Redesigning a minibinder against a GNAT acetyltransferase, one design at a time

The target is a GNAT family N-acetyltransferase from Pseudomonadota, possibly one domain of a longer protein. Enzymes of this family move an acetyl group from acetyl-CoA onto another molecule.

Target sequence: MSAGMPVEQAESLLASQFSIQHTYYRQHYPHGRFDIIMQGTKNIGRLYHDWSGDVVQLIDIALLSAYRGAGIGTRLMRAIVTEAARKHMRMQLYVEFDNPVRALYRTLGFAPAGENGIYELMHRDAMPFDEEAWASVRGLNNPFQ

The binder is a 63-residue minibinder with two helices, a strand and a loose C-terminal tail.

Starting binder sequence: MDSSRNERSDEVVRAIEKLLSSDDDDDPIRLEEVDEDDDEADAIEVNLNIRMKGGRSDVWRIV

Predicted complex (target, then binder):
Amino acid sequence: MSAGMPVEQAESLLASQFSIQHTYYRQHYPHGRFDIIMQGTKNIGRLYHDWSGDVVQLIDIALLSAYRGAGIGTRLMRAIVTEAARKHMRMQLYVEFDNPVRALYRTLGFAPAGENGIYELMHRDAMPFDEEAWASVRGLNNPFQ
Amino acid sequence: MDSSRNERSDEVVRAIEKLLSSDDDDDPIRLEEVDEDDDEADAIEVNLNIRMKGGRSDVWRIV
């Protein structure tokens, strides 16, 4: 679809899709928390997450391209998993089957648990998270590194 | 008005931010809640920039 489309038309189409998606998340996760990821005063990404039930739902996590490759996403995911483990909460997320970040999620203890269209559902059981052991294998398939 | 359902999420965010912080960090990573009154456009703009500038959402729930 976007291949062969002028950049301005592609931008307009994607902006409309994101506006619809944001409204959808607000309506469907009334107890969710929708955060802008900040570094100093700069908006560098977004995190949608919901801790109100028995399972932590990771709704969306994204960084602007200028802020990728410095380990910020890895640090954030590690912190989120650490807190879920401390609270003895299971976690779930959906991720596209072709997204290389799936390898990082597996190292954090997520496993395939189903699908929804082009998205794979992944679950993490309520289990301890050993950050030091994890760090010893951290380099494998880590797109946020 | 009682916002008690937000108390759990506020506790979680403070814990996450503490795990992200370092004493040497001049520009620590923080999480700023999107306020329905005035920050929704900023949240949309950040998500758009991620998608338009070659980024991909690393987690996406469709429900």
């Amino acid at each position: 679809m976007s291949a062969g489309m002028p950049v301005e038309q592609a931008e307009s189409l994607l902006a409309s899709q994101f506006s619809i998606q944001h409204t959808y998340y607000r309506q469907h996760y009334p107890h969710g928390r929708f955060d802008i990821i900040m570094q100093g005063t700069k908006n560098i990404g977004r995190l949608y997450h919901d801790w109100s039930g028995d399972v932590v739902q990771l709704i969306d996590i994204a960084l602007l391209s200028a802020y990728r490759g410095a380990g910020i996403g890895t640090r954030l995911m590690r912190a989120i998993v650490t807190e879920a483990a401390r609270k003895h909460m299971r976690m779930q997320l959906y991720v596209e089957f072709d997204n290389p970040v799936r390898a990082l999620y597996r190292t954090l203890g997520f496993a395939p648990a189903g699908e929804n269209g082009i998205y794979e559902l992944m679950h993490r059981d309520a289990m301890p998270f050993d950050e030091e052991a994890w760090a010893s294998v951290r380099g494998l398939n880590n797109p946020f590194q | 008005m009682d916002s008690s359902r937000n108390e759990r999420s506020d506790e979680v965010v403070r814990a996450i931010e503490k795990l992200l912080s370092s004493d040497d960090d001049d520009d620590p990573i923080r999480l700023e809640e999107v306020d329905e009154d005035d920050d929704e456009a900023d949240a949309i703009e950040v998500n758009l920039n991620i998608r338009m500038k070659g980024g991909r959402s690393d987690v996406w729930r469709i429900v």

In the starting design, the binder's helix 1 ran past the target's H31, R33 and W51 and on to a target helix, where L19 and L20 lay against R75, L76, A79 and T82. The binder strand, I29 to E33, ran beside a target strand, with R30 and E32 forming backbone hydrogen bonds to M38 and I36. Helix 2 sat over the target's L14, A15, F18 and L64, and the tail reached Y24, Y25, Y94 and Y119. Among the charged pairs were D10 and E33 with R33, E11 with K87, and D58 with R68.

Every structure and every binding effect described here was computed, not measured in a laboratory. Each design was made from the best one so far, the incumbent, and replaced it only by ranking better.

The first design carried M to Y at position 52, in helix 2. It ranked level with the incumbent. M52 had no lasting contact with the target, while Y52 lay against the target's A10. The binder also shifted: E36 gained a salt bridge with R26, but R5 left H31, and the backbone hydrogen bonds from V34 to R26 and from V63 to Y24 were lost. The new contacts may simply have offset the lost ones.

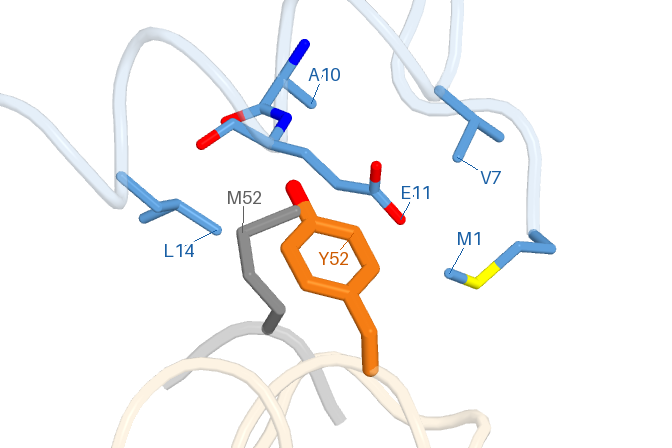
M52Y in close-up, with the old side chain gray, the new one orange and the target's M1, V7, A10, E11 and L14 blue. Throughout, dashed lines are the polar contacts of just the one model drawn; the description keeps to bonds found in a majority of the models.

Next came I to T at position 44, also in helix 2. Computed binding was essentially unchanged. I44 had made no lasting contact, and T44 only grazed the target's N43. Elsewhere, E11 paired with R86 and E36 with R26, while S9 lost its contact with R33. The swap probably cost little because the isoleucine had little to lose.

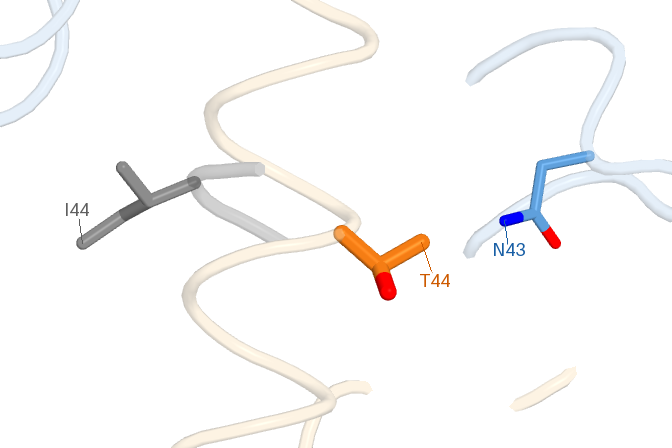
I44T in close-up, with the old binder laid onto the new pose and the target's N43 drawn.

The next design combined A to R at position 15 in helix 1, V to E at position 46 in helix 2, and D to M at position 58 in a loop. It ranked about the same as the incumbent. R15 formed a salt bridge with the target's E83 but sat close to R86, which carries the same charge. E46 gave up V46's contact with G45 for a slight touch on the target's A15, and M58 lost the salt bridge with R68. E11 also lost its bridge to K87. Charge gained at one site and lost at others may have balanced out, but three mutations made together cannot be separated.

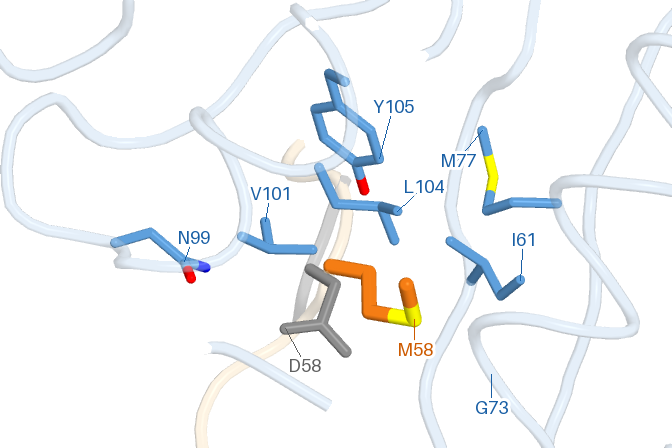
D58M in close-up, with the target's I61, G73, M77, N99, V101, L104 and Y105 drawn.

At position 47 in helix 2, N was changed to A. The ranking did not move. Both residues lay against the target's F18, and in the new design I44 also met the target's A15 while D58 hydrogen-bonded to N99. N47 had no hydrogen bond to the target, which may be why alanine served as well.

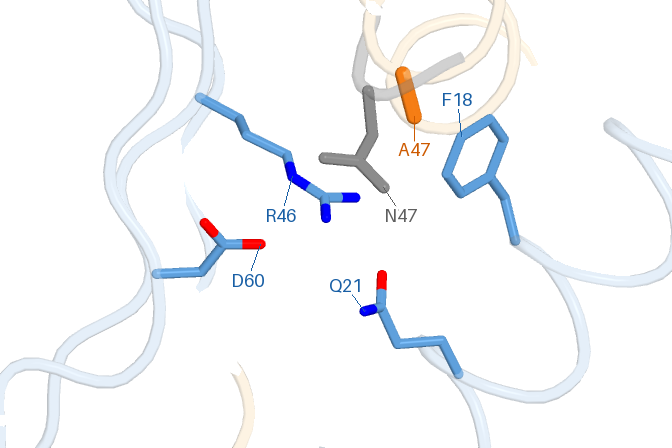
N47A in close-up, with the target's F18, Q21, R46 and D60 drawn.

A to E at position 43, near the start of helix 2, followed. This design tied with the incumbent. A43 had only grazed I36 and Y48, and E43 touched nothing on the target. Around it, E45 moved against I36, E36 paired with R26, and P28 gained a backbone hydrogen bond with G40, while R30's side chain lost its own bond to the G40 backbone. The added charge found no partner, so it probably did little itself.

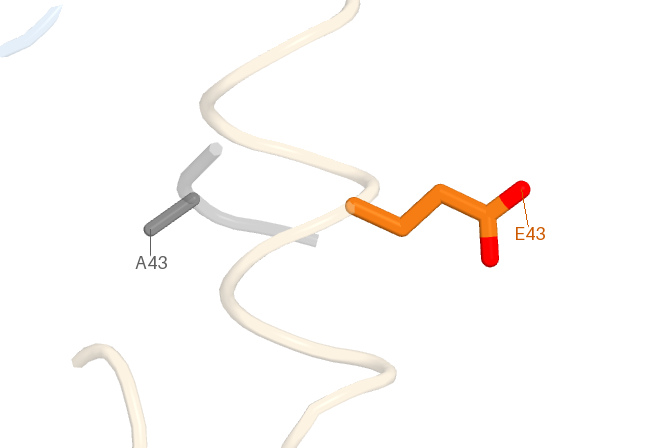
A43E in close-up, with the old binder laid onto the new pose and no target residue near enough to be drawn.

Three mutations were then made together: R to K at position 30 in the strand, and W to K at position 60 and V to Q at position 63 in the tail. Computed binding stayed where it was. K30 kept the backbone pairing with M38 but lost the side chain's hydrogen bond to the G40 backbone. K60 exchanged W60's contact with Q21 for one with Y119 and a backbone pairing with Y94. Q63 lay against Y24 instead of bonding to it through its backbone. Each position kept some hold on the target, which may explain the level result.

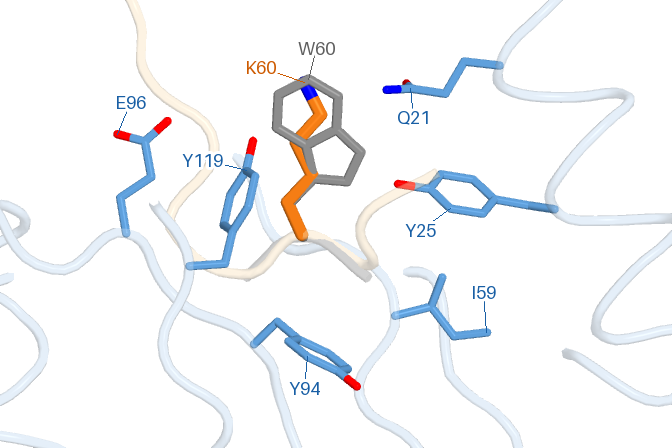
W60K in close-up, with the target's Q21, Y25, I59, Y94, E96 and Y119 drawn.

The next design changed N to Y at position 49, in helix 2. It ranked better and became the incumbent, so Y49 was carried forward. N49 had touched only L64, whereas Y49 lay against the target's L14, Q17 and F18. The binder shifted as well: E36 gained a salt bridge with R26 and L48 met G45, while V34 and V63 lost their backbone hydrogen bonds to R26 and Y24. With a single mutation, the gain can be traced to this change, shift included. A likely reason is that a large aromatic ring suits the hydrophobic L14 and F18 better than a small polar side chain does.

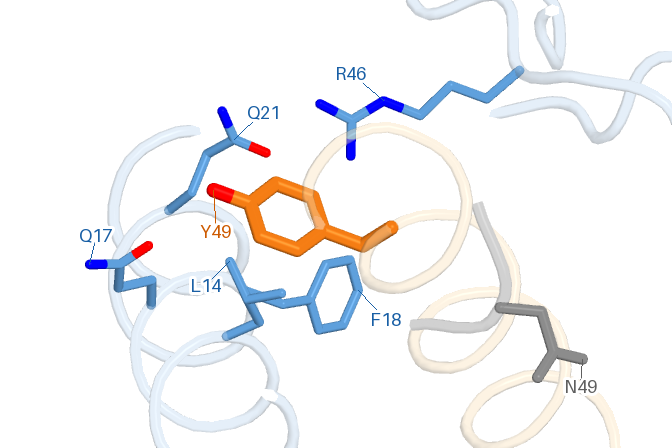
N49Y in close-up, with the old binder laid onto the new pose and the target's L14, Q17, F18, Q21 and R46 drawn.

On that background, R became F at position 5, near the start of helix 1. The two designs ranked alike. R5 had both touched and hydrogen-bonded to the target's H31; F5 kept the touch, lost the bond and added S52. D58 also lost its salt bridge with R68. Contact between the aromatic ring and H31 may have made up for the missing hydrogen bond.

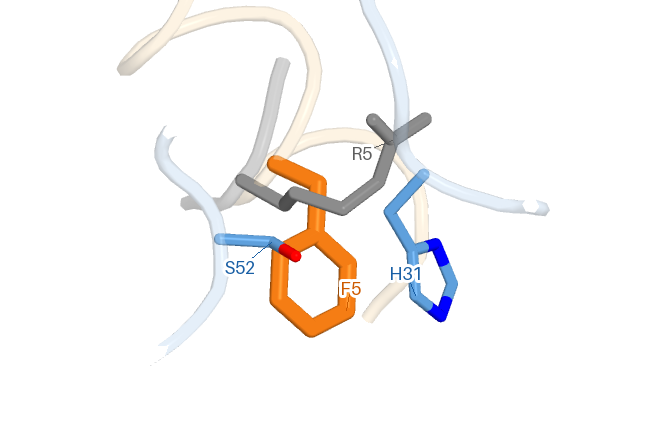
R5F in close-up, with the target's H31 and S52 drawn.

V to I at position 12, E to S at position 33 and V to Q at position 63 were tried together. No real change in rank followed. I12 kept W51 and K87 but lost E83. S33 gave up the salt bridge with the target's R33, though its backbone still bonded to D35, and Q63 lost V63's contact with Y94. Meanwhile S9 formed a hydrogen bond to R33, which may have partly covered for the lost bridge.

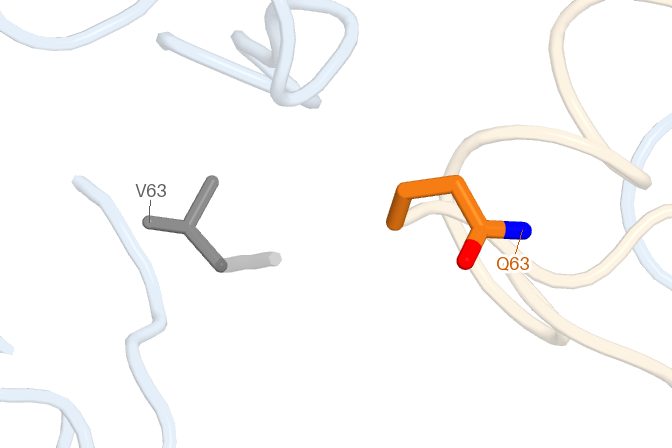
V63Q in close-up, with the old binder laid onto the new pose and no target residue near enough to be drawn.

Another triple design carried R to L at position 8 in helix 1, D to E at position 25 in a loop, and R to E at position 61 in the tail. It came out even with the incumbent. L8 lost R8's hydrogen bond to the W51 backbone and its contact there, only brushing K87. E25 kept the salt bridge with R75, as expected from its identical charge. E61 sat near the like-charged D60, yet its backbone bonded to N99. The contacts do not show why the losses left the ranking alone.

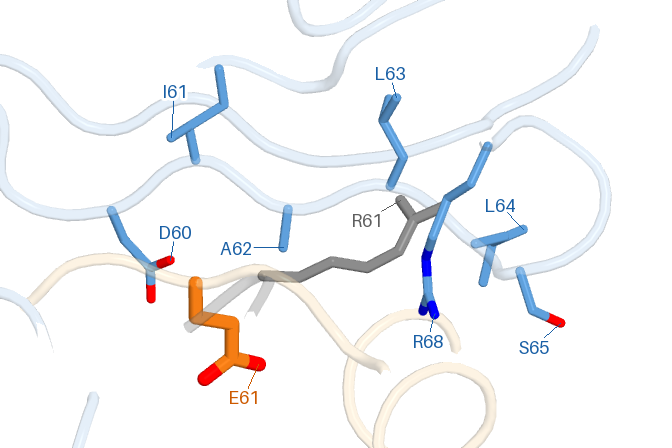
R61E in close-up, with the target's D60, I61, A62, L63, L64, S65 and R68 drawn.

R to V at position 61 was then made alone. Computed binding neither rose nor fell appreciably. R61 had only skimmed D60, I61, A62 and N99, while V61 settled against A62. D58 lost its salt bridge with R68. The small hydrophobic contact at A62 may have balanced that loss.

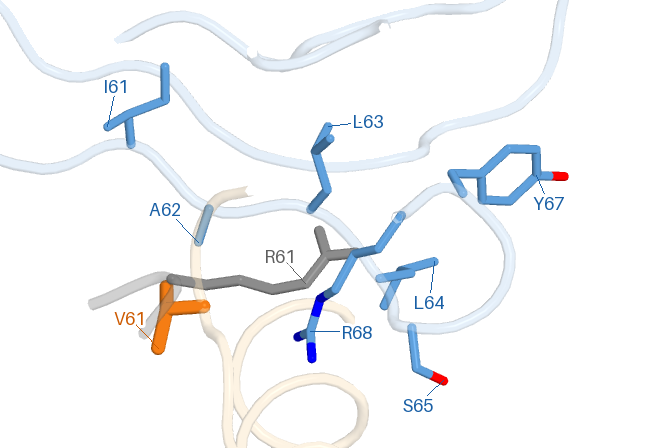
R61V in close-up, with the target's I61, A62, L63, L64, S65, Y67 and R68 drawn.

The next design joined R to Q at position 30, D to N at position 58 and V to N at position 63. Its rank matched the incumbent's. Q30 kept the pairing with M38, which runs through the backbone and so tolerates a new side chain. N58, lacking the charge, lost the salt bridge with R68. N63 moved from Y94 to Y24, and R5 lost its hydrogen bond to H31.

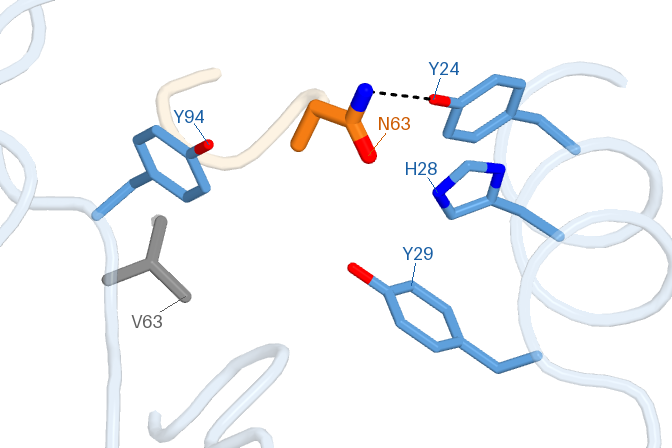
V63N in close-up, with the old binder laid onto the new pose and the target's Y24, H28, Y29 and Y94 drawn.

V to I at position 12 returned, now with E to L at position 45 and V to R at position 46, both in helix 2. Computed binding went up, and all three mutations were carried forward with Y49. I12 again kept W51 and K87 without E83. L45 lost E45's hydrogen bond to Y48 but lay against F18, I36 and Y48, and R46 kept V46's contacts with the target's A15 and F18. Nearby, D42 hydrogen-bonded to H22 and V34's backbone to R26, while E36 lost its salt bridge with R26. Leucine's fit with the hydrophobic F18 and I36 is a plausible contributor, but nothing isolates it from its two companions.

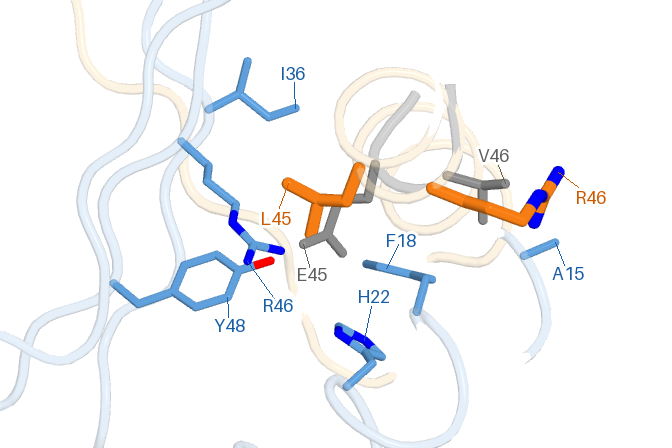
E45L and V46R in close-up, with the target's A15, F18, H22, I36, R46 and Y48 drawn.

R to V at position 61 was tested again on this new background. Once more the ranking held level. R61 now lay against Y94, and V61 merely grazed D60 and R68. The Y94 contact perhaps contributed little to the computed binding.

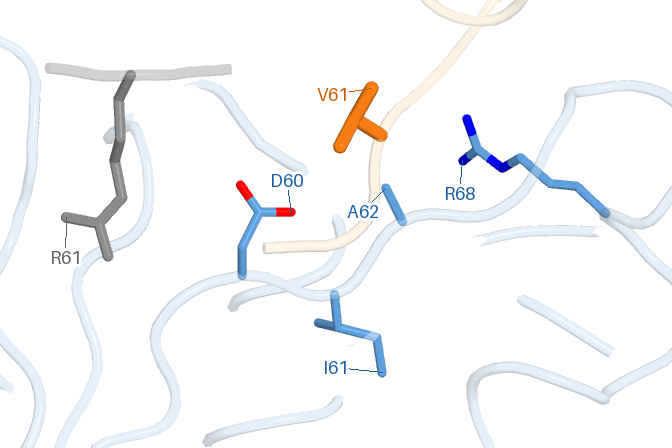
R61V in close-up, with the old binder laid onto the new pose and the target's D60, I61, A62 and R68 drawn.

A to L at position 15, L to E at position 20 and D to P at position 23, all in helix 1, came next. This design ranked worse, and the incumbent stayed. L20 had lain against R75, L76 and A79; E20 held none of them. L15 only skimmed A79, where A15 had skimmed E83, and position 23 touched nothing before or after. A charged side chain suits the hydrophobic L76 and A79 poorly, which may account for some of the drop, though the other two mutations could share the blame.

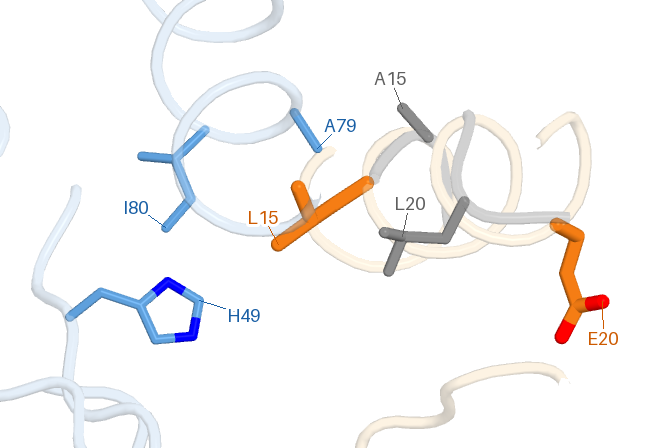
L20E and A15L in close-up, with the old binder laid onto the new pose and the target's H49, A79 and I80 drawn.

The following design held R to Y at position 8, R to K at position 30 and V to Q at position 63. It was on a par with the incumbent. Y8 lost R8's hydrogen bond to the W51 backbone, and Q63 lost the backbone bond to Y24. K30 kept its pairing with M38, while I16 left I80. The contacts suggest a cost that the ranking did not show, and they offer no explanation.

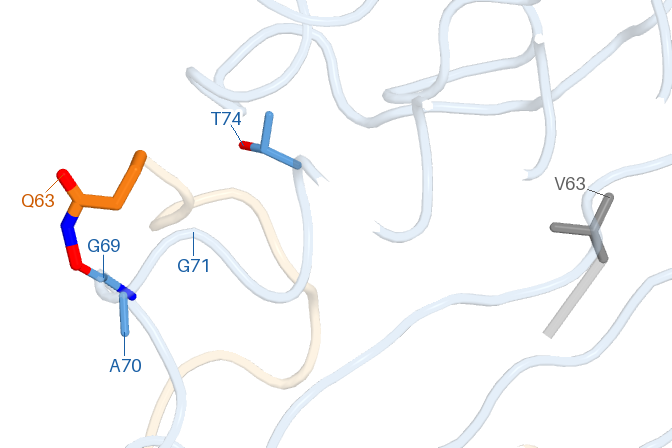
V63Q in close-up, with the old binder laid onto the new pose and the target's G69, A70, G71 and T74 drawn.

R to F at position 30, E to Q at position 33 and I to V at position 50 were combined next. Computed binding was again about equal. F30 kept the backbone pairing and added contact with M38 and G40. Q33 replaced the salt bridge to the target's R33 with a hydrogen bond but lost the backbone bond to D35. V50 kept the target's E11, L14 and A15, probably because valine is also hydrophobic and only slightly smaller.

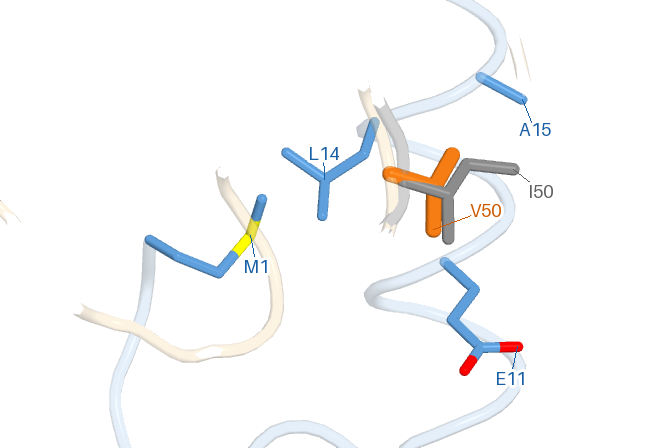
I50V in close-up, with the target's M1, E11, L14 and A15 drawn.

Then D became A at position 10, L became F at position 20, and D became M at position 24. The design ranked neither clearly above nor clearly below the incumbent. A10 lost the salt bridge with R33. F20 stayed on R75 and L76, exchanged A79 for I72, and gained a backbone hydrogen bond to R75; M24 just brushed R75. Phenylalanine, being hydrophobic like leucine, plausibly still suited this patch.

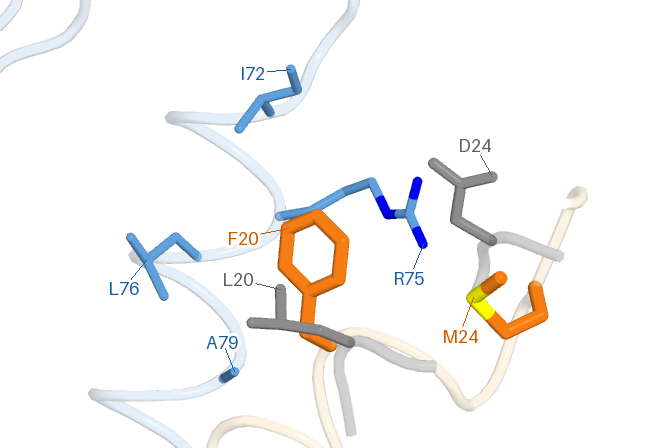
L20F and D24M in close-up, with the target's I72, R75, L76 and A79 drawn.

One more design paired L to I at position 19 with R to Q at position 51 and D to E at position 58. It, too, ranked about the same. I19 kept A79 and T82, and Q51 kept L64. D58 had sat near the like-charged E96, whereas E58 formed a salt bridge with R68, as opposite charges can. Why that apparent improvement did not lift the ranking is unclear from the contacts.

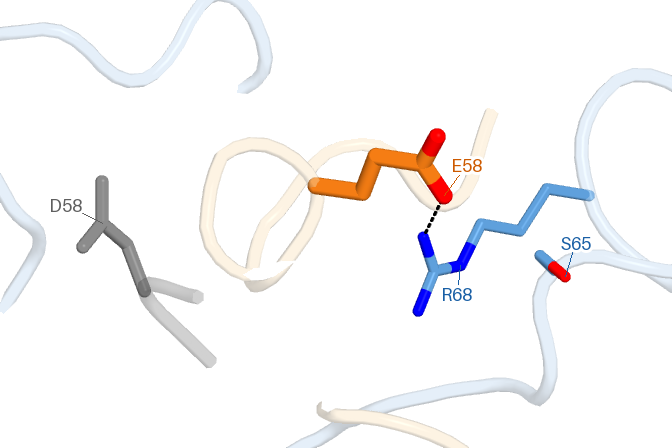
D58E in close-up, with the old binder laid onto the new pose and the target's S65 and R68 drawn.

The overall best was therefore the incumbent carrying I12, L45, R46 and Y49, which ranked far better than the starting design.

Final binder sequence: MDSSRNERSDEIVRAIEKLLSSDDDDDPIRLEEVDEDDDEADAILRNLYIRMKGGRSDVWRIV

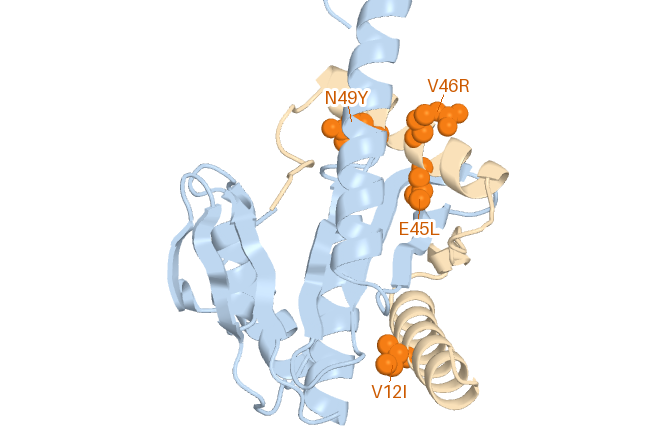
The whole final complex, with the target pale blue, the binder pale orange and the side chains that differ from the start shown as orange spheres.

Taken together, the predictions favor a binder that covers the target's hydrophobic patches with well-placed hydrophobic side chains. The clearest lesson is at position 49, where a large aromatic residue over L14 and F18 did better than asparagine. Position 45 seems to want a hydrophobic residue facing F18 and I36, and arginine at 46 and isoleucine at 12 were compatible with the gain, but those three arrived together and cannot be ranked among themselves. Along helix 1, positions 19 and 20 suit hydrophobic residues against A79 and L76; leucine and phenylalanine were both tolerated at 20, while glutamate there appeared only in the design that ranked worse. Position 50 likewise accepted isoleucine or valine beside L14 and A15.

At position 30, the backbone pairing with M38 persisted through every side chain tried, so the strand's alignment appears to matter more than that residue's identity. Charged partners for R33 and R68 look reasonable, yet changes at 10, 33 and 58 left the ranking level, so no single salt bridge proved essential. Positions 61 and 63 in the tail were similarly forgiving. What the predictions advise against, with some doubt because of its companions, is placing a charge at position 20 over the hydrophobic patch, and, more generally, counting a new contact as a gain before checking what was lost elsewhere.